# Designing a minibinder against the toxin RelE

A tyrosine sits on one strand of this site on the addiction module toxin RelE, among a few other nonpolar side chains and many lysines and arginines. The binder was a 92-residue miniprotein that presented its strands and loops to this surface. All structures and outcomes here were computed, so every effect on binding is a prediction.

Target sequence: MRVISKKKLKDFWRVHPDAEQQLRAWYTKTKYAQWTTPTDVKADYRNASFIANNRVIFNIKGNNYRLVAAINYSFSVVYIRFVGTHKEYDQIDVSTV

Starting binder: GKFEVVEIEIDEYEEDEDNPKVDAVAFVENESKKYLLILDDDDDEEPVLEIRKGPKATYYKSKSLARKLRKLAKKDIEKFQKEAIKLVEKLQ

Predicted structure:
């Protein structure tokens, strides 16, 4: 997939160093993934949640961190919309980020 | 047919008016064709403007154009959309 962008992940783990290893793993796996349907995503990330407006929620480092991405399967694009703690996640409207 | 921007997403990272850091996607389509413009601001690499027709990338690399579009995305979204349409029209 074309992931937009690694900068969001780097900016986040600069403040949360314990997220770096798993965010790098997520980035690498997603970059080389060929997801054409939500089923493909769920095969790689069984705990992923699918919500309105083509958002997918990934759990990073257990329940410590949440990553929200908008996925366009026709263009093979994963656009990172949000990365944060579970507390920060509870305060956003995931469908509009 | 006439191309239109049907969806746009813009993320700004820093408050630099002369060189803003921006990630952007713009979906540009007409009755028969769909394109995606990607403006990416990766810390490790130069700003990249990418135009896609589908899952395959068509690279349109121009530092000056990418910088122009980043400024427009921050300051004048209507002009950004017009420039995105012009770029897609040039591919016809």
């Amino acid at each position: 997939m074309r992931v937009i962008s690694k900068k969001k992940l780097k900016d986040f783990w600069r403040v949360h160093p314990d997220a770096e290893q798993q965010l790098r793993a997520w980035y690498t796996k997603t970059k080389y993934a060929q997801w054409t349907t939500p089923t493909d995503v769920k095969a790689d990330y069984r705990n992923a949640s699918f919500i309105a407006n083509n958002r997918v929620i990934f759990n990073i480092k257990g329940n410590n961190y949440r990553l929200v991405a908008a996925i366009n399967y026709s263009f093979s694009v994963v656009y990172i919309r949000f990365v944060g703690t579970h507390k920060e996640y509870d305060q956003i409207d995931v469908s509009t980020v | 047919g006439k191309f239109e921007v049907v969806e746009i997403e813009i993320d700004e990272y820093e408050e630099d008016e002369d060189n803003p850091k921006v990630d952007a996607v713009a979906f540009v389509e007409n009755e028969s064709k769909k394109y995606l413009l990607i403006l990416d601001d990766d810390d490790d690499e130069e700003p990249v403007l990418e135009i896609r027709k589908g899952p395959k990338a068509t690279y349109y690399k121009s530092k000056s154009l990418a910088r122009k579009l980043r400024k427009l995305a921050k300051k004048d979204i209507e002009k950004f959309q017009k420039e995105a349409i012009k770029l897609v029209e040039k591919l016809q």

Each design made one or two swaps in the running best and was compared with it.

## 1. Y13→D

Binder Y13, on the first strand, lay against target K7 and K8. With aspartate there, the design ranked far lower. D13 formed a salt bridge with K7 but left K8 and approached the like charge of target D11. The ring's broad contact was probably worth more than the ion pair.

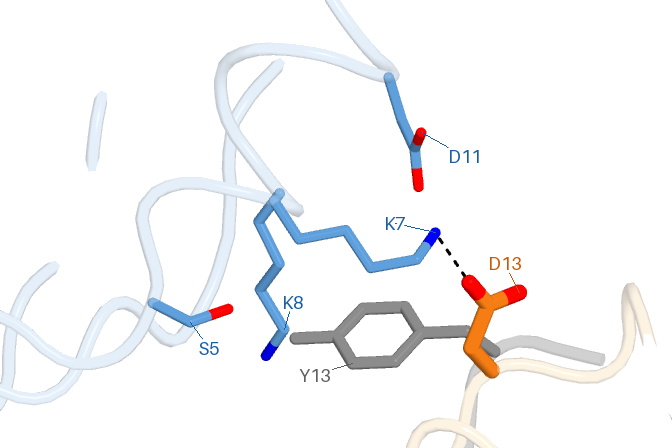
Y13→D beside target K7, K8 and D11, with the old side chain gray, the new one orange and target residues blue. Here and below, any dashes link polar atoms that lie close in one sampled model; some don't hold up in repeat predictions, and the text doesn't count them.

## 2. V25→L

On the binder's second strand, V25 touched the site's tyrosine, Y79. Predicted affinity was higher with leucine, and this became the running best. L25 reached target I4 as well, suggesting that the extra carbon filled the nonpolar patch better.

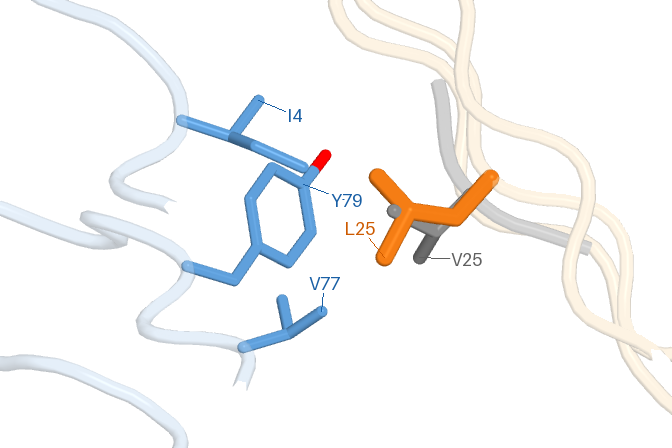
V25→L with target I4, V77 and Y79.

## 3. D40→M

D40, in a binder loop, formed a salt bridge with target R2. The methionine design ranked far lower. It could not be placed on the target with confidence, so losing the charge pair is only a plausible explanation.

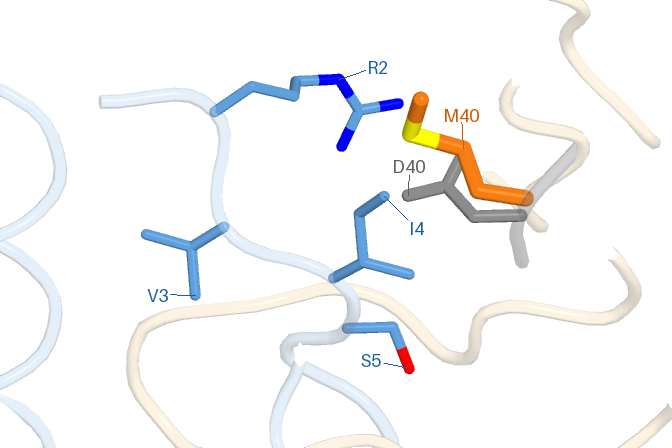
D40→M, laid onto the earlier pose, near target R2, V3, I4 and S5.

## 4. P55→Y

The binder's loop residue P55 only grazed target S74, F75 and S76. Tyrosine lowered predicted affinity. The larger ring made no firmer contact, and the loop may have missed proline's rigidity.

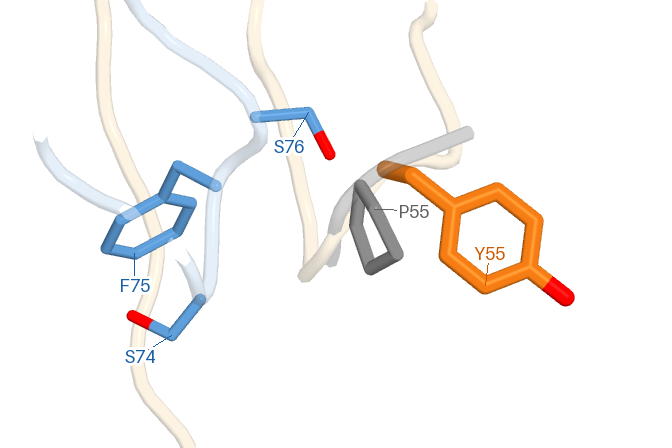
P55→Y beside target S74, F75 and S76.

## 5. K21→I and R52→M

Binder K21 brushed target K7. R52, on the fourth strand, leaned on target F75 and the like-charged R2, and hydrogen-bonded to the F75 backbone. Together the swaps ranked far lower. I21 settled against K7, while M52 kept only the side-chain contact with F75. The lost hydrogen bond may have mattered, but neither swap was tested alone.

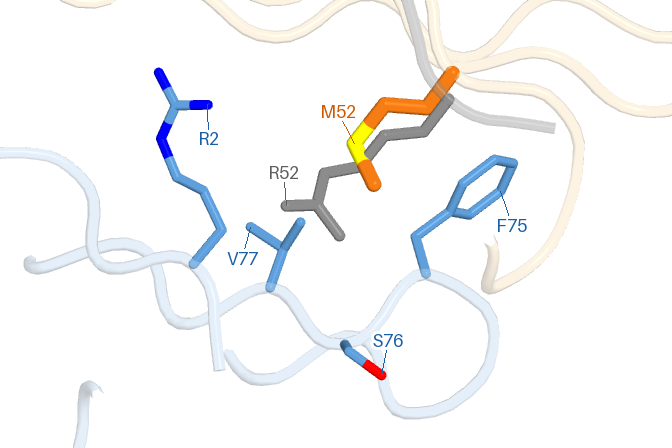
R52→M with target R2, F75, S76 and V77.

## 6. I10→R

I10, on the binder's first strand, had only a glancing contact with target Y79. The arginine design ranked higher and became the running best. R10 was just as peripheral, though neighboring binder D11 now rested against Y79. Any benefit was probably indirect.

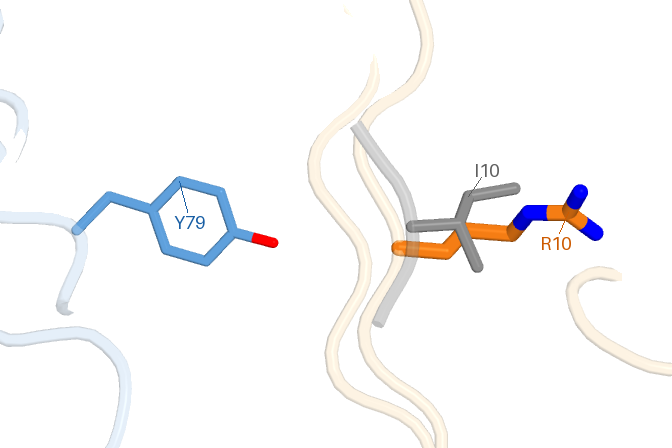
I10→R near target Y79.

## 7. F27→Y

Binder F27, on the second strand, met the ring of target F75. Predicted affinity was lower with tyrosine. The ring contact survived, but binder D11 no longer rested against target Y79. The added hydroxyl found no partner and may have been costly to desolvate.

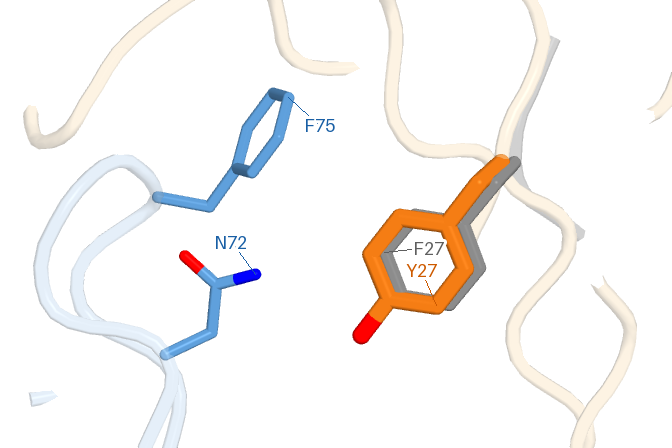
F27→Y with target N72 and F75.

## 8. R10→S

The binder's recently introduced R10 skimmed target Y79. Serine ranked lower. S10 hardly touched Y79 or R81, and binder D11 traded its close fit against Y79 for a backbone hydrogen bond. Direct contacts do not explain why arginine beat both serine and isoleucine.

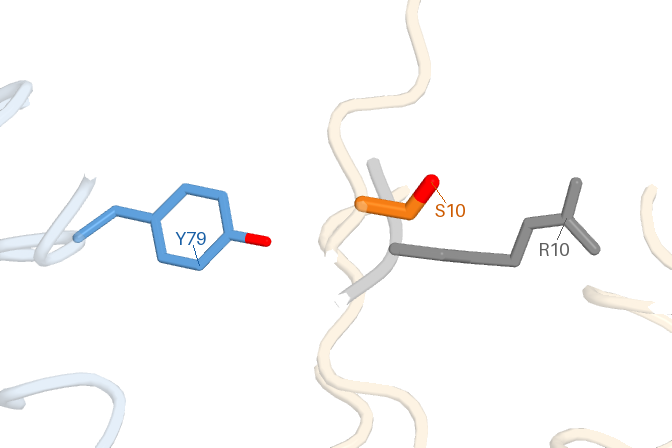
R10→S near target Y79.

## 9. D41→A and A84→V

Neither D41, in a binder loop, nor A84, on its second helix, had a steady target contact. With both swaps, predicted affinity was higher, giving a new running best. V84 stayed off the interface, but A41 tucked against target K7. Nearby, binder D40 drew against target R2, and D42 met target K7 and paired with K10, suggesting a better seated loop.

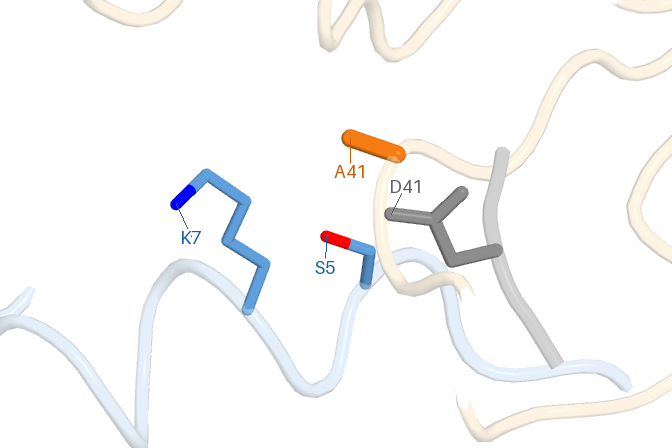
D41→A near target S5 and K7, with the old binder laid onto the new pose.

## 10. A41→D

This swap restored aspartate where binder A41 touched target K7, leaving V84 in place. The design ranked lower. D41 found no steady partner, and binder D40 and D42 lost their close packing. Alanine therefore contributed in its own right, probably by letting the loop lie closer. Whether V84 helped remained unknown.

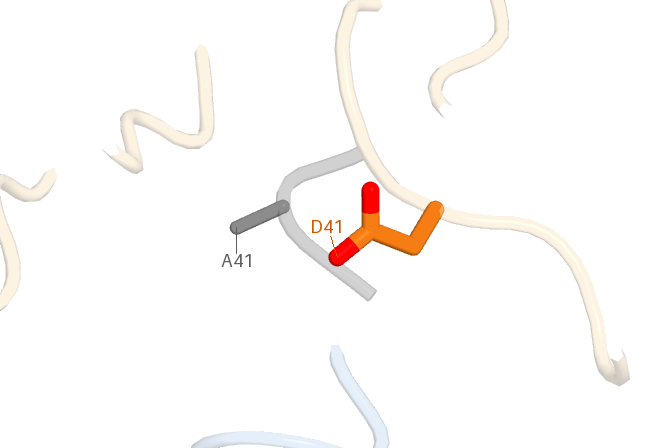
A41→D, with the old binder laid onto the new pose and no target residue close enough to draw.

## 11. E50→I and P55→Y

Binder E50, on the fourth strand, paired with target R2, while P55 skirted target S74, F75 and S76. The pair lowered predicted affinity. Neither new residue held a steady contact, and binder D40 also lost its bridge to R2. That left the arginine without either acid, a likely cost, although P55→Y had already ranked lower alone.

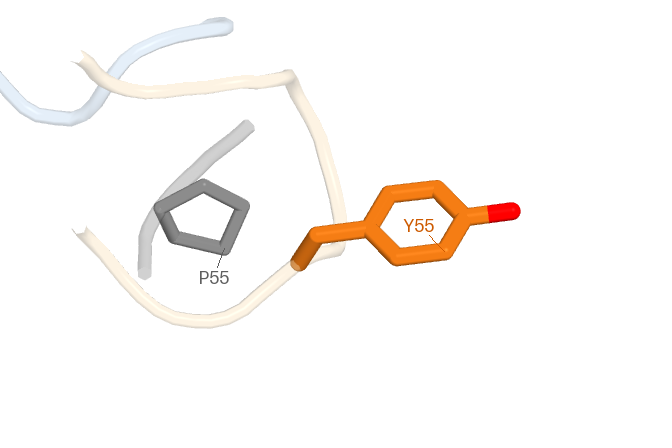
P55→Y, with the old binder laid onto the new pose and no target residue within drawing range.

## 12. L25→F

Binder L25 rested against target Y79. Predicted affinity fell steeply with phenylalanine. F25 touched target I4, V77 and Y79, yet binder E45 lost its contacts with target K6 and Y27. The ring may have been too bulky, shifting the binder at the expense of its loop.

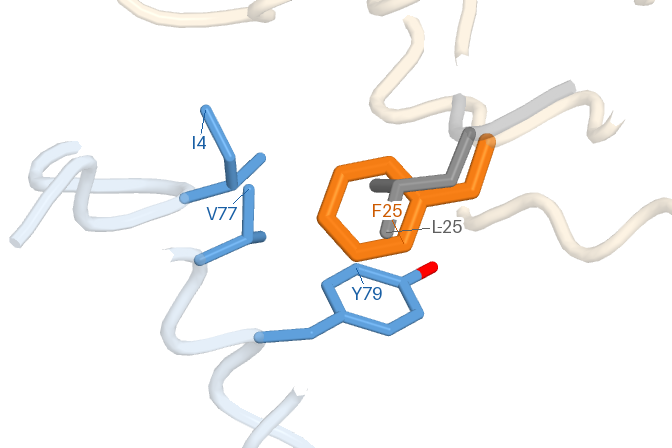
L25→F among target I4, V77 and Y79.

## 13. R52→Y

By now binder R52 lay along target R2 and hydrogen-bonded to the backbones of F75 and S76. The tyrosine design ranked lower. Like methionine earlier, Y52 touched only F75. Arginine's reach and hydrogen-bond donors apparently outweighed any repulsion from R2.

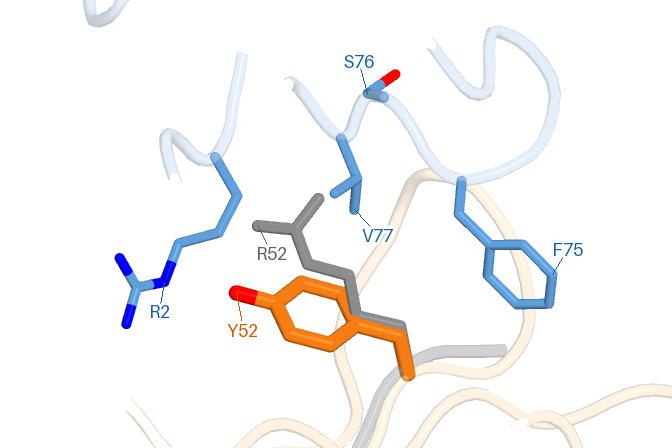
R52→Y with target R2, F75, S76 and V77.

## 14. D23→N and L25→M

On the binder's second strand, D23 touched target I4 and hydrogen-bonded to S5, while L25 met Y79. This combination ranked far lower. N23 kept both contacts and added a backbone hydrogen bond to Y79, and M25 touched V77 and Y79. However, binder K21 and A41 both left target K7. The cost could not be assigned to either swap.

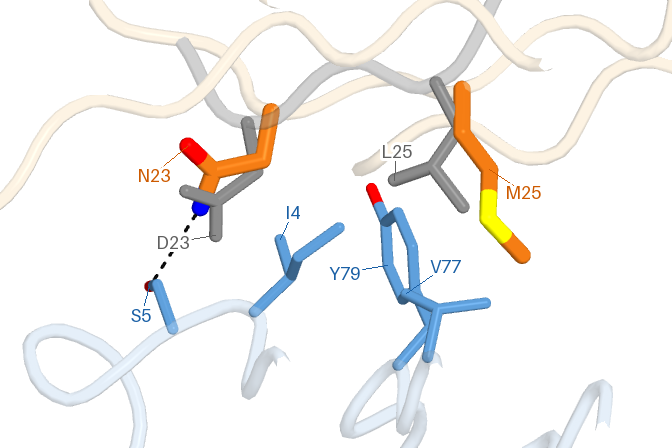
D23→N and L25→M with target I4, S5, V77 and Y79.

## 15. F27→V

Binder F27 still lay against target F75. Valine gave lower predicted affinity. V27 had no steady contact and was presumably too short to reach the ring, a loss that binder K34 moving against F75 did not seem to offset.

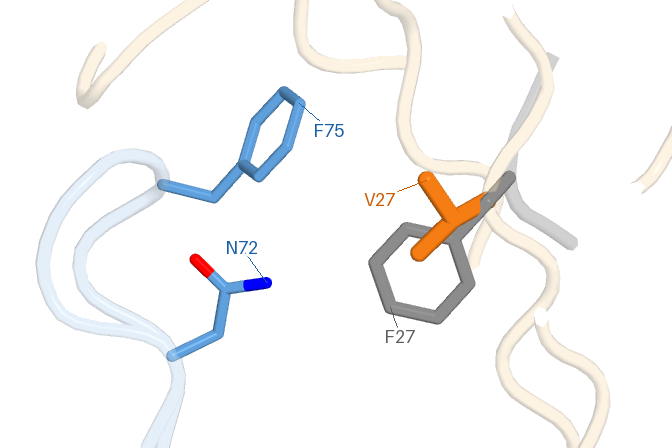
F27→V near target N72 and F75.

## 16. D23→F and F27→Y

Binder D23 contacted target I4 and S5, and F27 contacted F75. Predicted affinity was far lower with both replaced. Y27 of the binder retained F75, while F23 touched I4 but lost the hydrogen bond to S5. That loss may have added to the cost already seen for F27→Y.

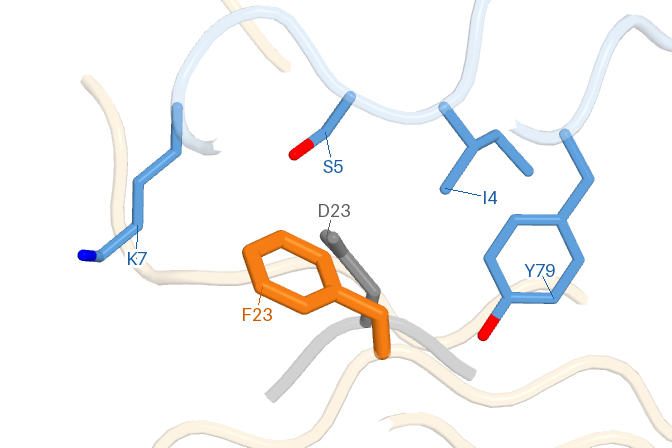
D23→F with target I4, S5, K7 and Y79.

## 17. D23→Q

Here binder D23, with its contacts to target I4 and S5, was changed alone. The glutamine design ranked far lower. Q23 kept those contacts, also touched Y79 and made a backbone hydrogen bond to it, while binder Y13 lost its hydrogen bond to target K8. Every replacement at 23 removed a negative charge beside a basic surface, which may have mattered more than the contacts gained.

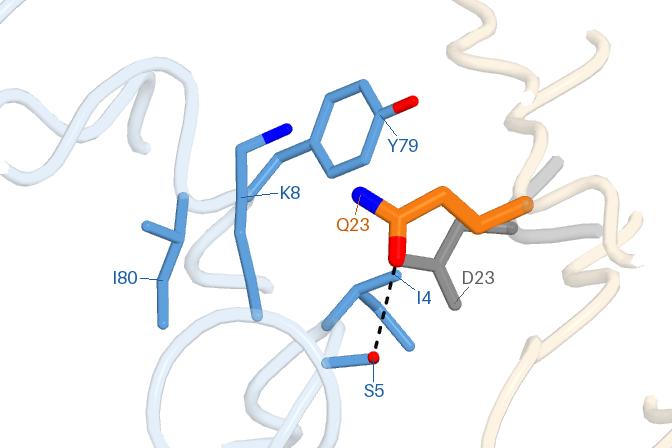
D23→Q among target I4, S5, K8, Y79 and I80.

## What this target wants

The best design overall was design 9, carrying V25→L, I10→R, D41→A and A84→V. It ranked far higher than the start, and its predicted interface was confident.

Final binder: GKFEVVEIERDEYEEDEDNPKVDALAFVENESKKYLLILDADDDEEPVLEIRKGPKATYYKSKSLARKLRKLAKKDIEKFQKEVIKLVEKLQ

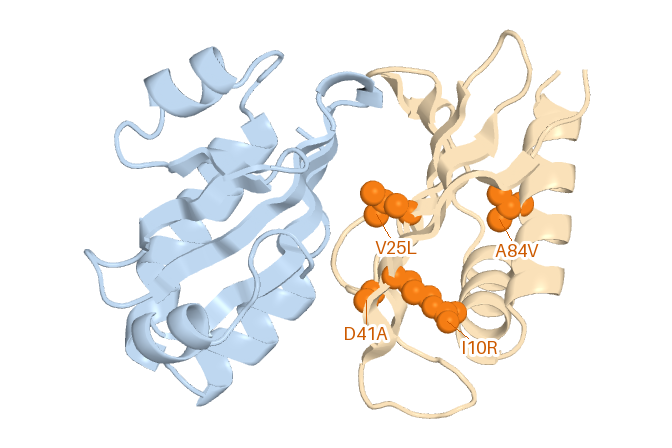
The final complex, with the target pale blue, the binder pale orange and side chains that differ from the start as orange spheres.

The predictions favored closely fitted nonpolar contacts surrounded by acids. On the binder, that meant leucine at 25 against target Y79, phenylalanine at 27 against F75, and tyrosine at 13 beside K7 and K8. Binder L36 and I38 completed this face but were never varied.

Among polar residues, the predictions favored aspartate at 23 by target S5, aspartate at 40 by target R2, and arginine at 52 to reach the backbones of target F75 and S76. Other binder acids, not tested individually, paired D11 with target K8 and R81, D42 and D44 with K10, E45 with K6 and K31, and E50 with R2. Alanine at 41 and proline at 55 suited the binder's loops, and arginine was preferred at 10 for unclear reasons.

The predictions argued against a ring at 25, a shorter or more polar residue at 27, and removing the charge at 23 or 40. Nor did acid suit every position on this basic surface, since aspartate ranked lower at both 13 and 41.